The target was a DUF3168 domain-containing protein with this sequence: MPDPSVALQEAIFARLQAEVSCPVYDGAPMNADMPYVSIDREVSVNDSPISGRKREQRLLYLSVWSDAGGQAEVKRLNGEVIAALDERPLALEVGRAVSVRVIQSDAQRDADGITYQGSITVRVITTH

Its binding site consisted mostly of loops. One stretch, P29 to M34, offered the greasy side chains of M30 and M34 alongside polar N31 and acidic D33. Another, D110 to T115, placed the acids D110 and D112 beside nonpolar A111 and I114. D67 in a further loop and W65 on a strand completed the site.

The starting design was a helical minibinder of 83 residues: SLLEFLVAFGQSDDFVDLQRANRIVKHFSREFGDPELEELVRQLAPAFDAGSRGDPGWAAEAQRVFRQASALIARLLVERARQ

This is the structural model for those sequences.
Amino acid sequence: MPDPSVALQEAIFARLQAEVSCPVYDGAPMNADMPYVSIDREVSVNDSPISGRKREQRLLYLSVWSDAGGQAEVKRLNGEVIAALDERPLALEVGRAVSVRVIQSDAQRDADGITYQGSITVRVITTH
Amino acid sequence: SLLEFLVAFGQSDDFVDLQRANRIVKHFSREFGDPELEELVRQLAPAFDAGSRGDPGWAAEAQRVFRQASALIARLLVERARQ
């Protein structure tokens, strides 16, 4: 069965694009205007049983970027991302998302002194 | 200070630091509304577009513009402090 990684990326992008109130990027331009959400990376860990369909735990790392002069905007947008994904069914073109859970979120000021970055980790369990 | 961050990040060879410098210049441009500074912001866009593609020389071009922007911002800050 084909690996679902690309299908997962596309489904996450489409869900966020539909439900978050700022632009969403898969690979933001270096000069993108804030605020925005970026889909940064995926780490996959094989969790397959000895027989049957392949099963993997996938960690997706998302960022929320804000320059609104405080943490309110980045925290609000973090909340929108969480609401769009956490414990909600997600249809994939390839494979199946058995579980979608936000397992970590935070917000911090960047070293540039003016930007706030929200960091959101989503654990997705897929079968294929 | 934010200007000191701009000077430091704008001289870096690291693309993340250069992005930080770009954010700082854009911040000052919005704060001052100075046409010369707005022109420098416009010059940075193609350098960063080239950087997104991995084209060589983009960092050197960005660093050149950051030196000009830093000098202009320093003058604008002094002028504002006198008012």

Binder helix 1 met the target loop around D112, helix 3 met target M30, and helix 2 spanned both regions. All structures here were computed, and every statement about binding came from a prediction of interface quality, with nothing measured.

The first mutant changed R to K at position 23 of the binder, and predicted affinity was far lower. R23, on helix 2, had rested against target M34 while forming salt bridges with D110 and D112. The lysine version could not be placed reliably on the target. Lysine keeps the charge, so arginine's reach and broad guanidinium group probably mattered for engaging both acids.

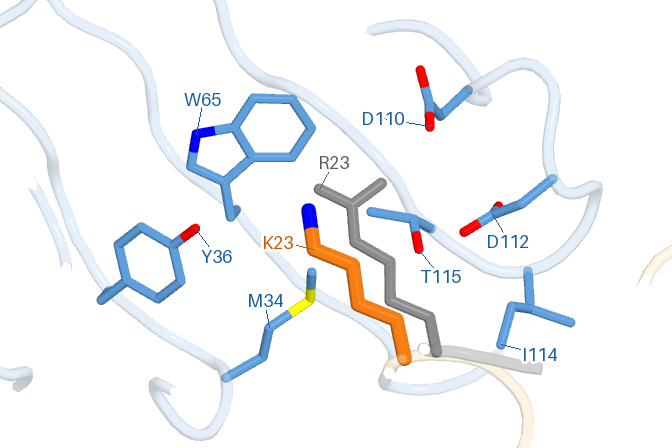
R to K at position 23 near target M34, D110 and D112, with the old side chain gray, the new one orange and target residues blue. Here and below, any dashes link polar atoms that lie close in one sampled model; the text follows the consensus of the predictions, so the two can differ.

Combining R to K at position 23, K to R at position 26 and G to A at position 51 was also expected to reduce affinity greatly. Binder K26 had bonded to target N31 and D33, while G51 had grazed M30. No dependable complex emerged, and the loss of R23 could have masked any effect of the other substitutions.

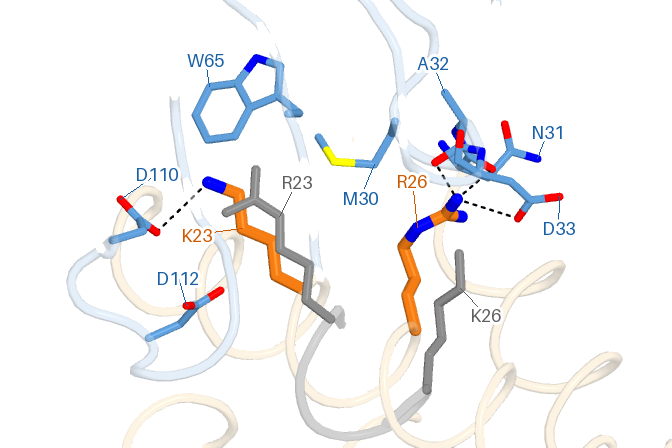
R to K at position 23 and K to R at position 26, with target N31, D33, D110 and D112.

With I to K at position 24, predicted affinity fell steeply. This helix 2 isoleucine had lain against target D112. A lysine might seem a natural partner for that acid, but the binder's placement became uncertain, suggesting that the spot needed nonpolar packing more than another charge.

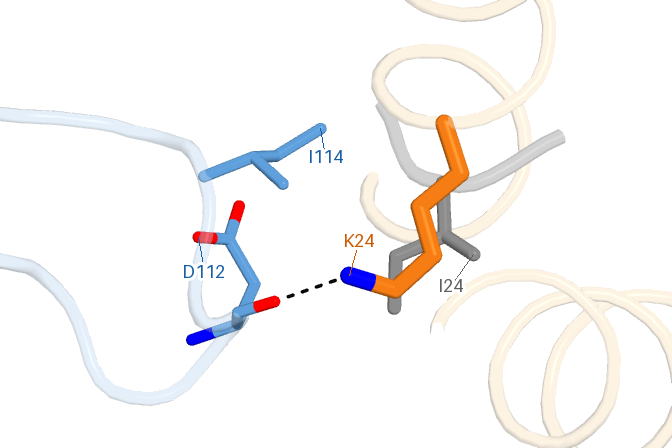
I to K at position 24, beside target D112 and I114.

Substituting R to M at position 23 gave much lower predicted affinity. Methionine could in principle preserve the packing against target M34, but it cannot form salt bridges with D110 and D112. No convincing binding arrangement was found, and the starting design remained the best so far.

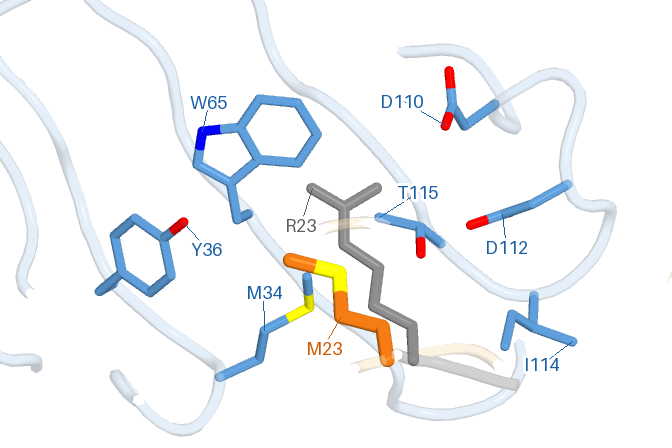
R to M at position 23, among target M34, W65, D110 and D112.

The substitution F to L at position 5 was expected to enhance affinity greatly. On helix 1, the phenylalanine had pressed against target D112, whereas leucine only brushed A111 and D112. A bulky ring may have been a poor neighbour for an acid already paired with binder R23. This mutant became the best design so far.

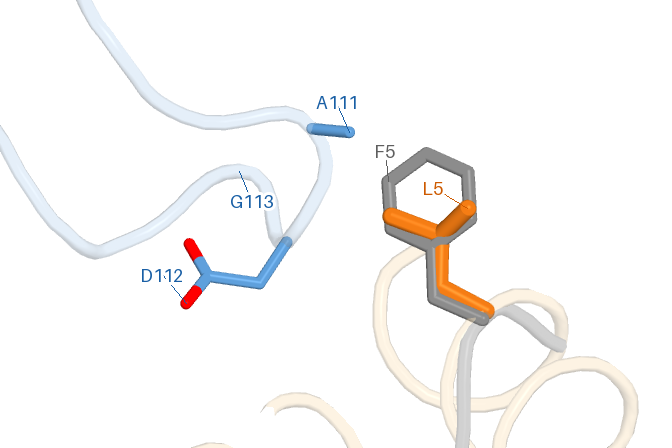
F to L at position 5, facing target A111, D112 and G113.

On that background, L to K at position 5, A to R at position 45 and Q to R at position 63 together raised predicted affinity. Binder K5 lightly touched target A111, D112 and G113, and position 63 had no lasting contact before or after. On helix 3, R45 formed a salt bridge with target D33, where alanine had merely skimmed N31. Nearby, binder D49 gained a hydrogen bond to target N31 as N22 and K26 lost theirs, and binder Q19 and S52 made new contacts with target M30. The added charge pair plausibly helped, though no substitution was tested alone. All three were carried forward.

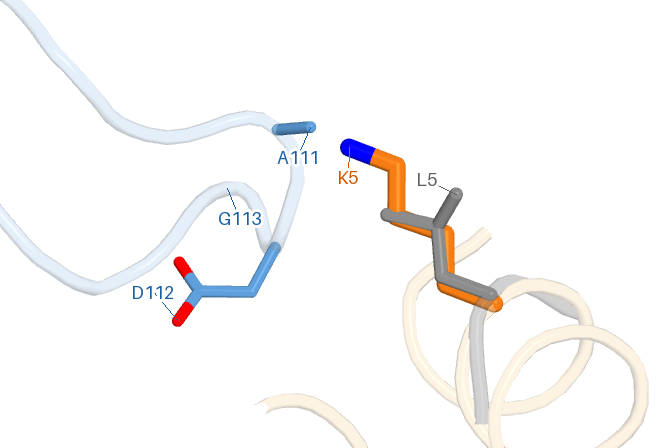
L to K at position 5, alongside target A111, D112 and G113.

Predicted affinity was lower after R to A at position 23. Alanine gave up the packing on target M34 and both salt bridges, leaving faint contacts with D112, I114 and T115. This again pointed to a need for arginine's length and charged tip together.

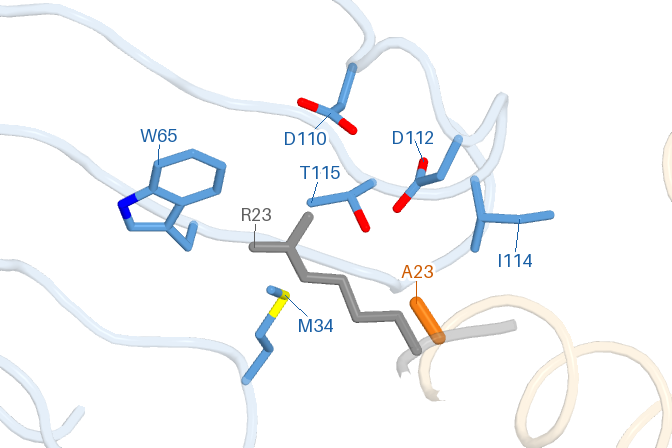
R to A at position 23, with target M34, D110, D112, I114 and T115.

Changing R to K at position 20 lowered predicted affinity sharply. Both side chains reached from helix 2 to pair with target D110 and lean on D112, so the contacts did not explain the drop.

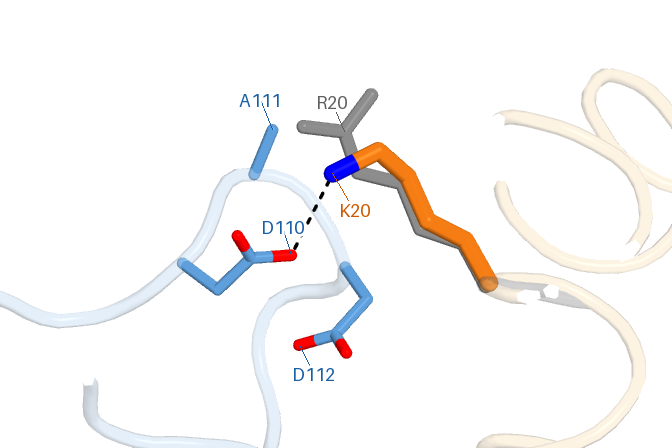
R to K at position 20, next to target D110, A111 and D112.

For F to P at position 15, predicted affinity was higher. The phenylalanine's packing against target M30 disappeared, as did the hydrogen bond from binder Q19 to the M30 backbone. Those losses did not account for the gain, although proline may have suited the beginning of helix 2. P15 joined K5, R45 and R63 in the best design so far.

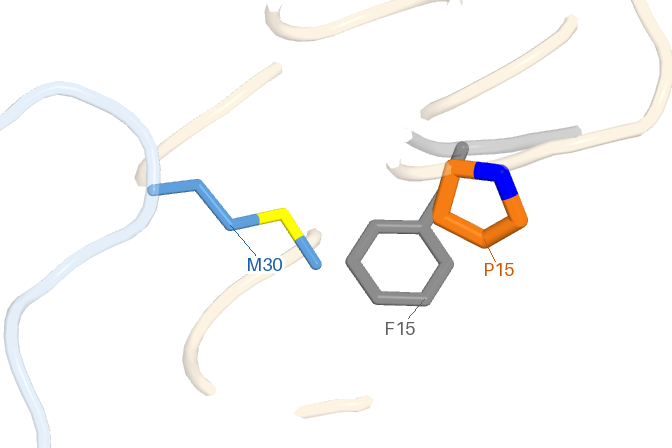
F to P at position 15, shown with target M30.

Built on that design, R to A at position 20 was expected to reduce affinity severely. The salt bridge to target D110 vanished, alanine scarcely reached D112, and binder R23 lost its packing against target M34. Since lysine had also fared badly, the position seemed to require arginine's particular shape as well as its charge.

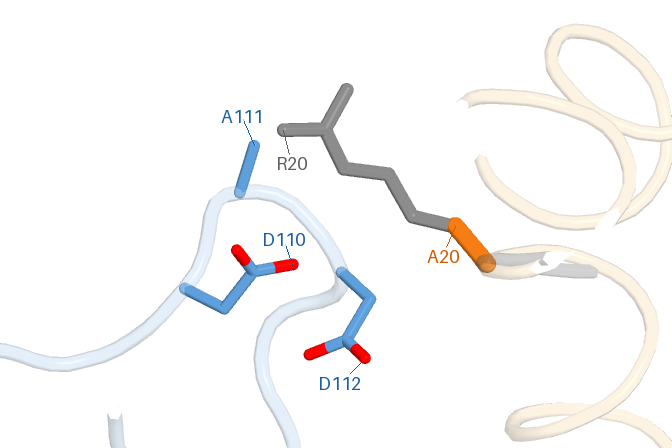
R to A at position 20, opposite target D110, A111 and D112.

The mutant with F to V at position 9 had lower predicted affinity. The helix 1 ring had covered target A111, which valine was apparently too short to reach. A hydrogen bond from binder K5 to the A111 backbone, present in the best design so far, was also lost.

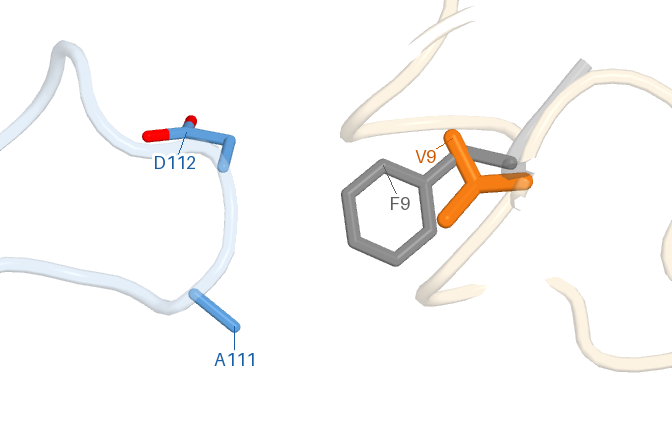
F to V at position 9, near target A111 and D112.

Together, I to N at position 24, H to S at position 27 and S to W at position 52 made predicted affinity far lower. Binder N24 and S27 kept only traces of the earlier packing on target D112 and I114. W52 spread across target A28, P29 and M30 but gave up serine's hydrogen bond to the M30 backbone. More contact in one place did not secure a better result, though the individual effects could not be separated.

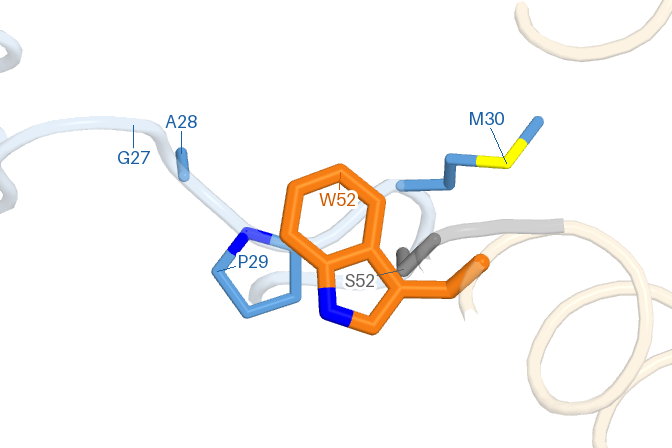
S to W at position 52, with target A28, P29 and M30.

A mutant carrying L to M at position 2, R to F at position 45 and F to W at position 48 was expected to reduce affinity. Binder M2 still met target I114, and W48 still lay against M30 and N31. F45, however, could not keep the salt bridge to target D33, one possible cause of the decline. Binder S52 also lost its hydrogen bond to the target M30 backbone, while Q19 regained one.

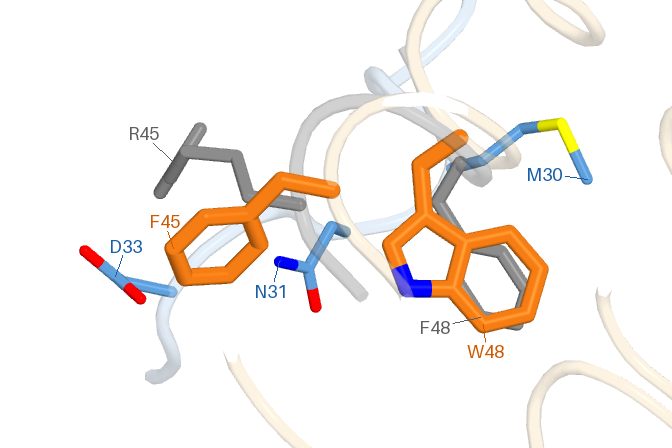
F to W at position 48 and R to F at position 45, by target M30, N31 and D33.

Much lower predicted affinity followed R to V at position 30, F to S at position 48 and S to Y at position 52. Valine removed the salt bridge to target D67, and S48 lost most of the ring's contact with M30 and N31. Y52 traded a backbone hydrogen bond for packing on target M30, while binder W58 lost its own contact there. Several of these changes may have contributed.

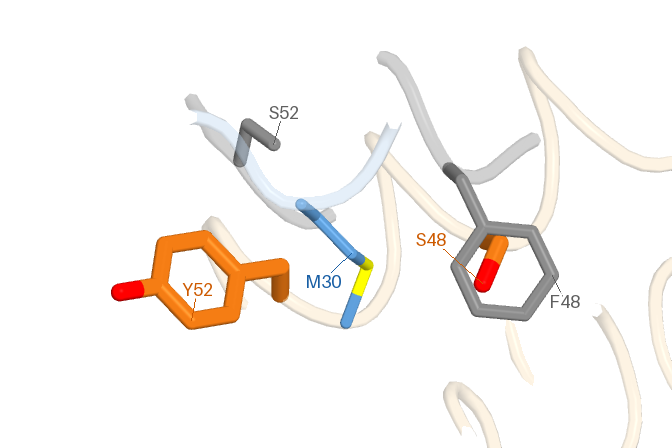
S to Y at position 52 and F to S at position 48 around target M30, with the old binder superimposed on the new pose.

The combination of L to P at position 2, R to K at position 20 and R to K at position 30 was expected to reduce affinity substantially. Proline lost leucine's contact with target I114, but the lysines preserved the salt bridges to D110 and D67. K20 alone had already caused a large predicted loss, so it may have sufficed here.

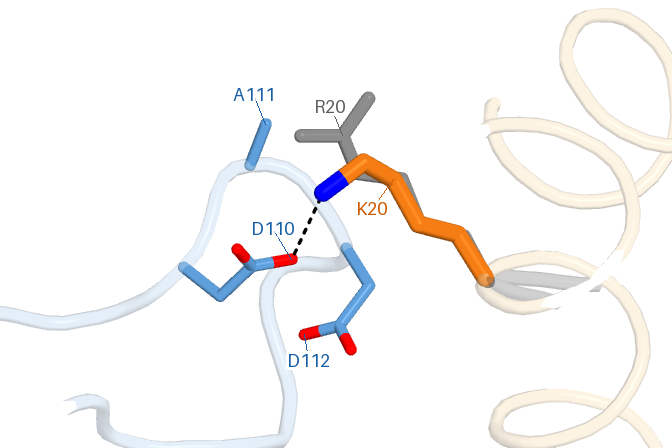
R to K at position 20, facing target D110, A111 and D112.

Predicted affinity dropped heavily with K to L at position 5, R to E at position 20 and R to S at position 45. The old residues had bonded to target A111, D110 and D33 respectively, and the mutant yielded no trustworthy complex. Glutamate would probably be repelled by D110 and D112, and serine offered D33 no opposing charge.

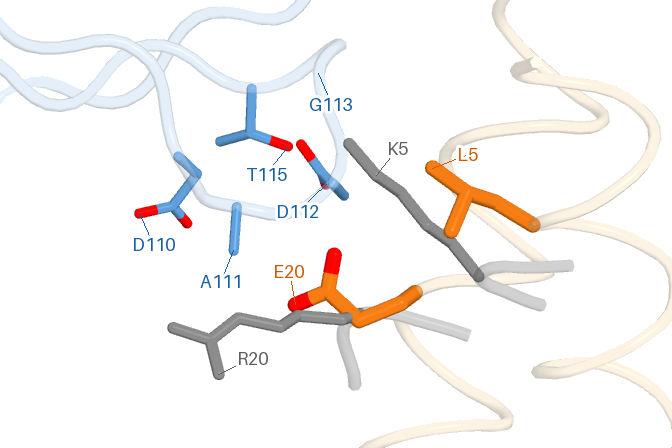
R to E at position 20 and K to L at position 5, near target D110, A111 and D112.

Introducing K to S at position 26, H to I at position 27 and W to V at position 58 left predicted affinity far lower. Binder I27 maintained contact with target I114, but S26 lost the hydrogen bond to N31, and V58 on helix 4 no longer reached M30. Unchanged binder K5, I24 and R30 also lost contacts, suggesting a disturbance across the interface.

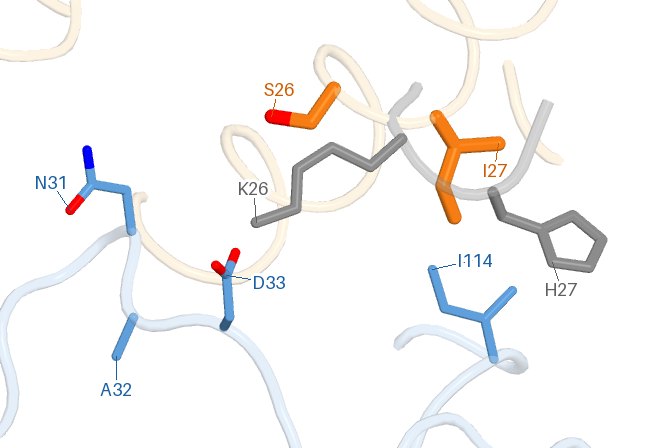
K to S at position 26 and H to I at position 27, with target N31, D33 and I114.

On its own, G to M at position 51 was expected to reduce affinity. Methionine reached from helix 3 to target M30, which glycine had hardly touched, and binder Q19 recovered its hydrogen bond to that residue's backbone. Binder W58 lost its packing on M30, however, so the new side chain may have displaced a better partner.

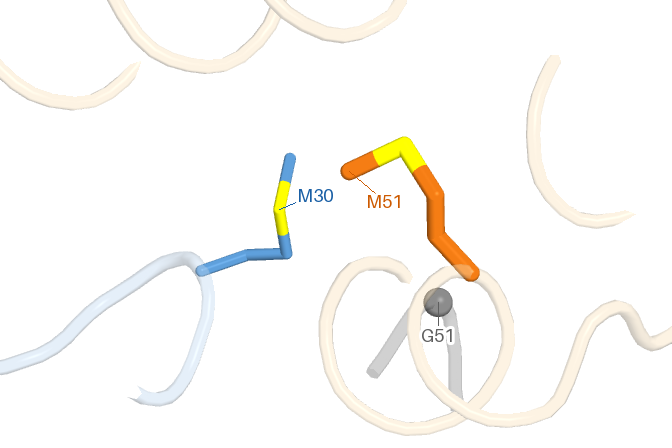
G to M at position 51, beside target M30.

The best design overall therefore carried F to K at position 5, F to P at position 15, A to R at position 45 and Q to R at position 63. Its predicted affinity was far higher than that of the start, and its interface was modelled with confidence. Its sequence was: SLLEKLVAFGQSDDPVDLQRANRIVKHFSREFGDPELEELVRQLRPAFDAGSRGDPGWAAEARRVFRQASALIARLLVERARQ

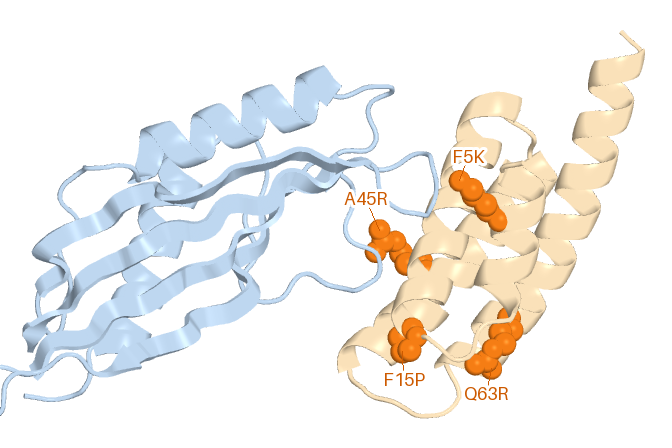
The whole final complex, with the target pale blue, the binder pale orange and side chains that differ from the start as orange spheres.

Overall, the predictions favored a binder that met this target's acidic loops with positive charge. The clearest preference was for arginine at binder positions 20 and 23, facing target D110 and D112, where even lysine was a poor replacement. Binder R30 and R45 added salt bridges to target D67 and D33, though these positions were only varied alongside others. Around the charges, the favored design packed binder F9 against target A111, I24 against D112, and L2 and H27 against I114. It surrounded target M30 with aromatic F48 and W58 and polar Q19 and S52, and offered target N31 hydrogen bonds from N22 and K26.

The predictions also preferred leucine or lysine to a ring at binder position 5, proline to phenylalanine at 15, and glycine to methionine at 51. They argued against replacing either central arginine, shrinking F9, putting a charge at position 24, or adding bulk near target M30 at the expense of existing contacts.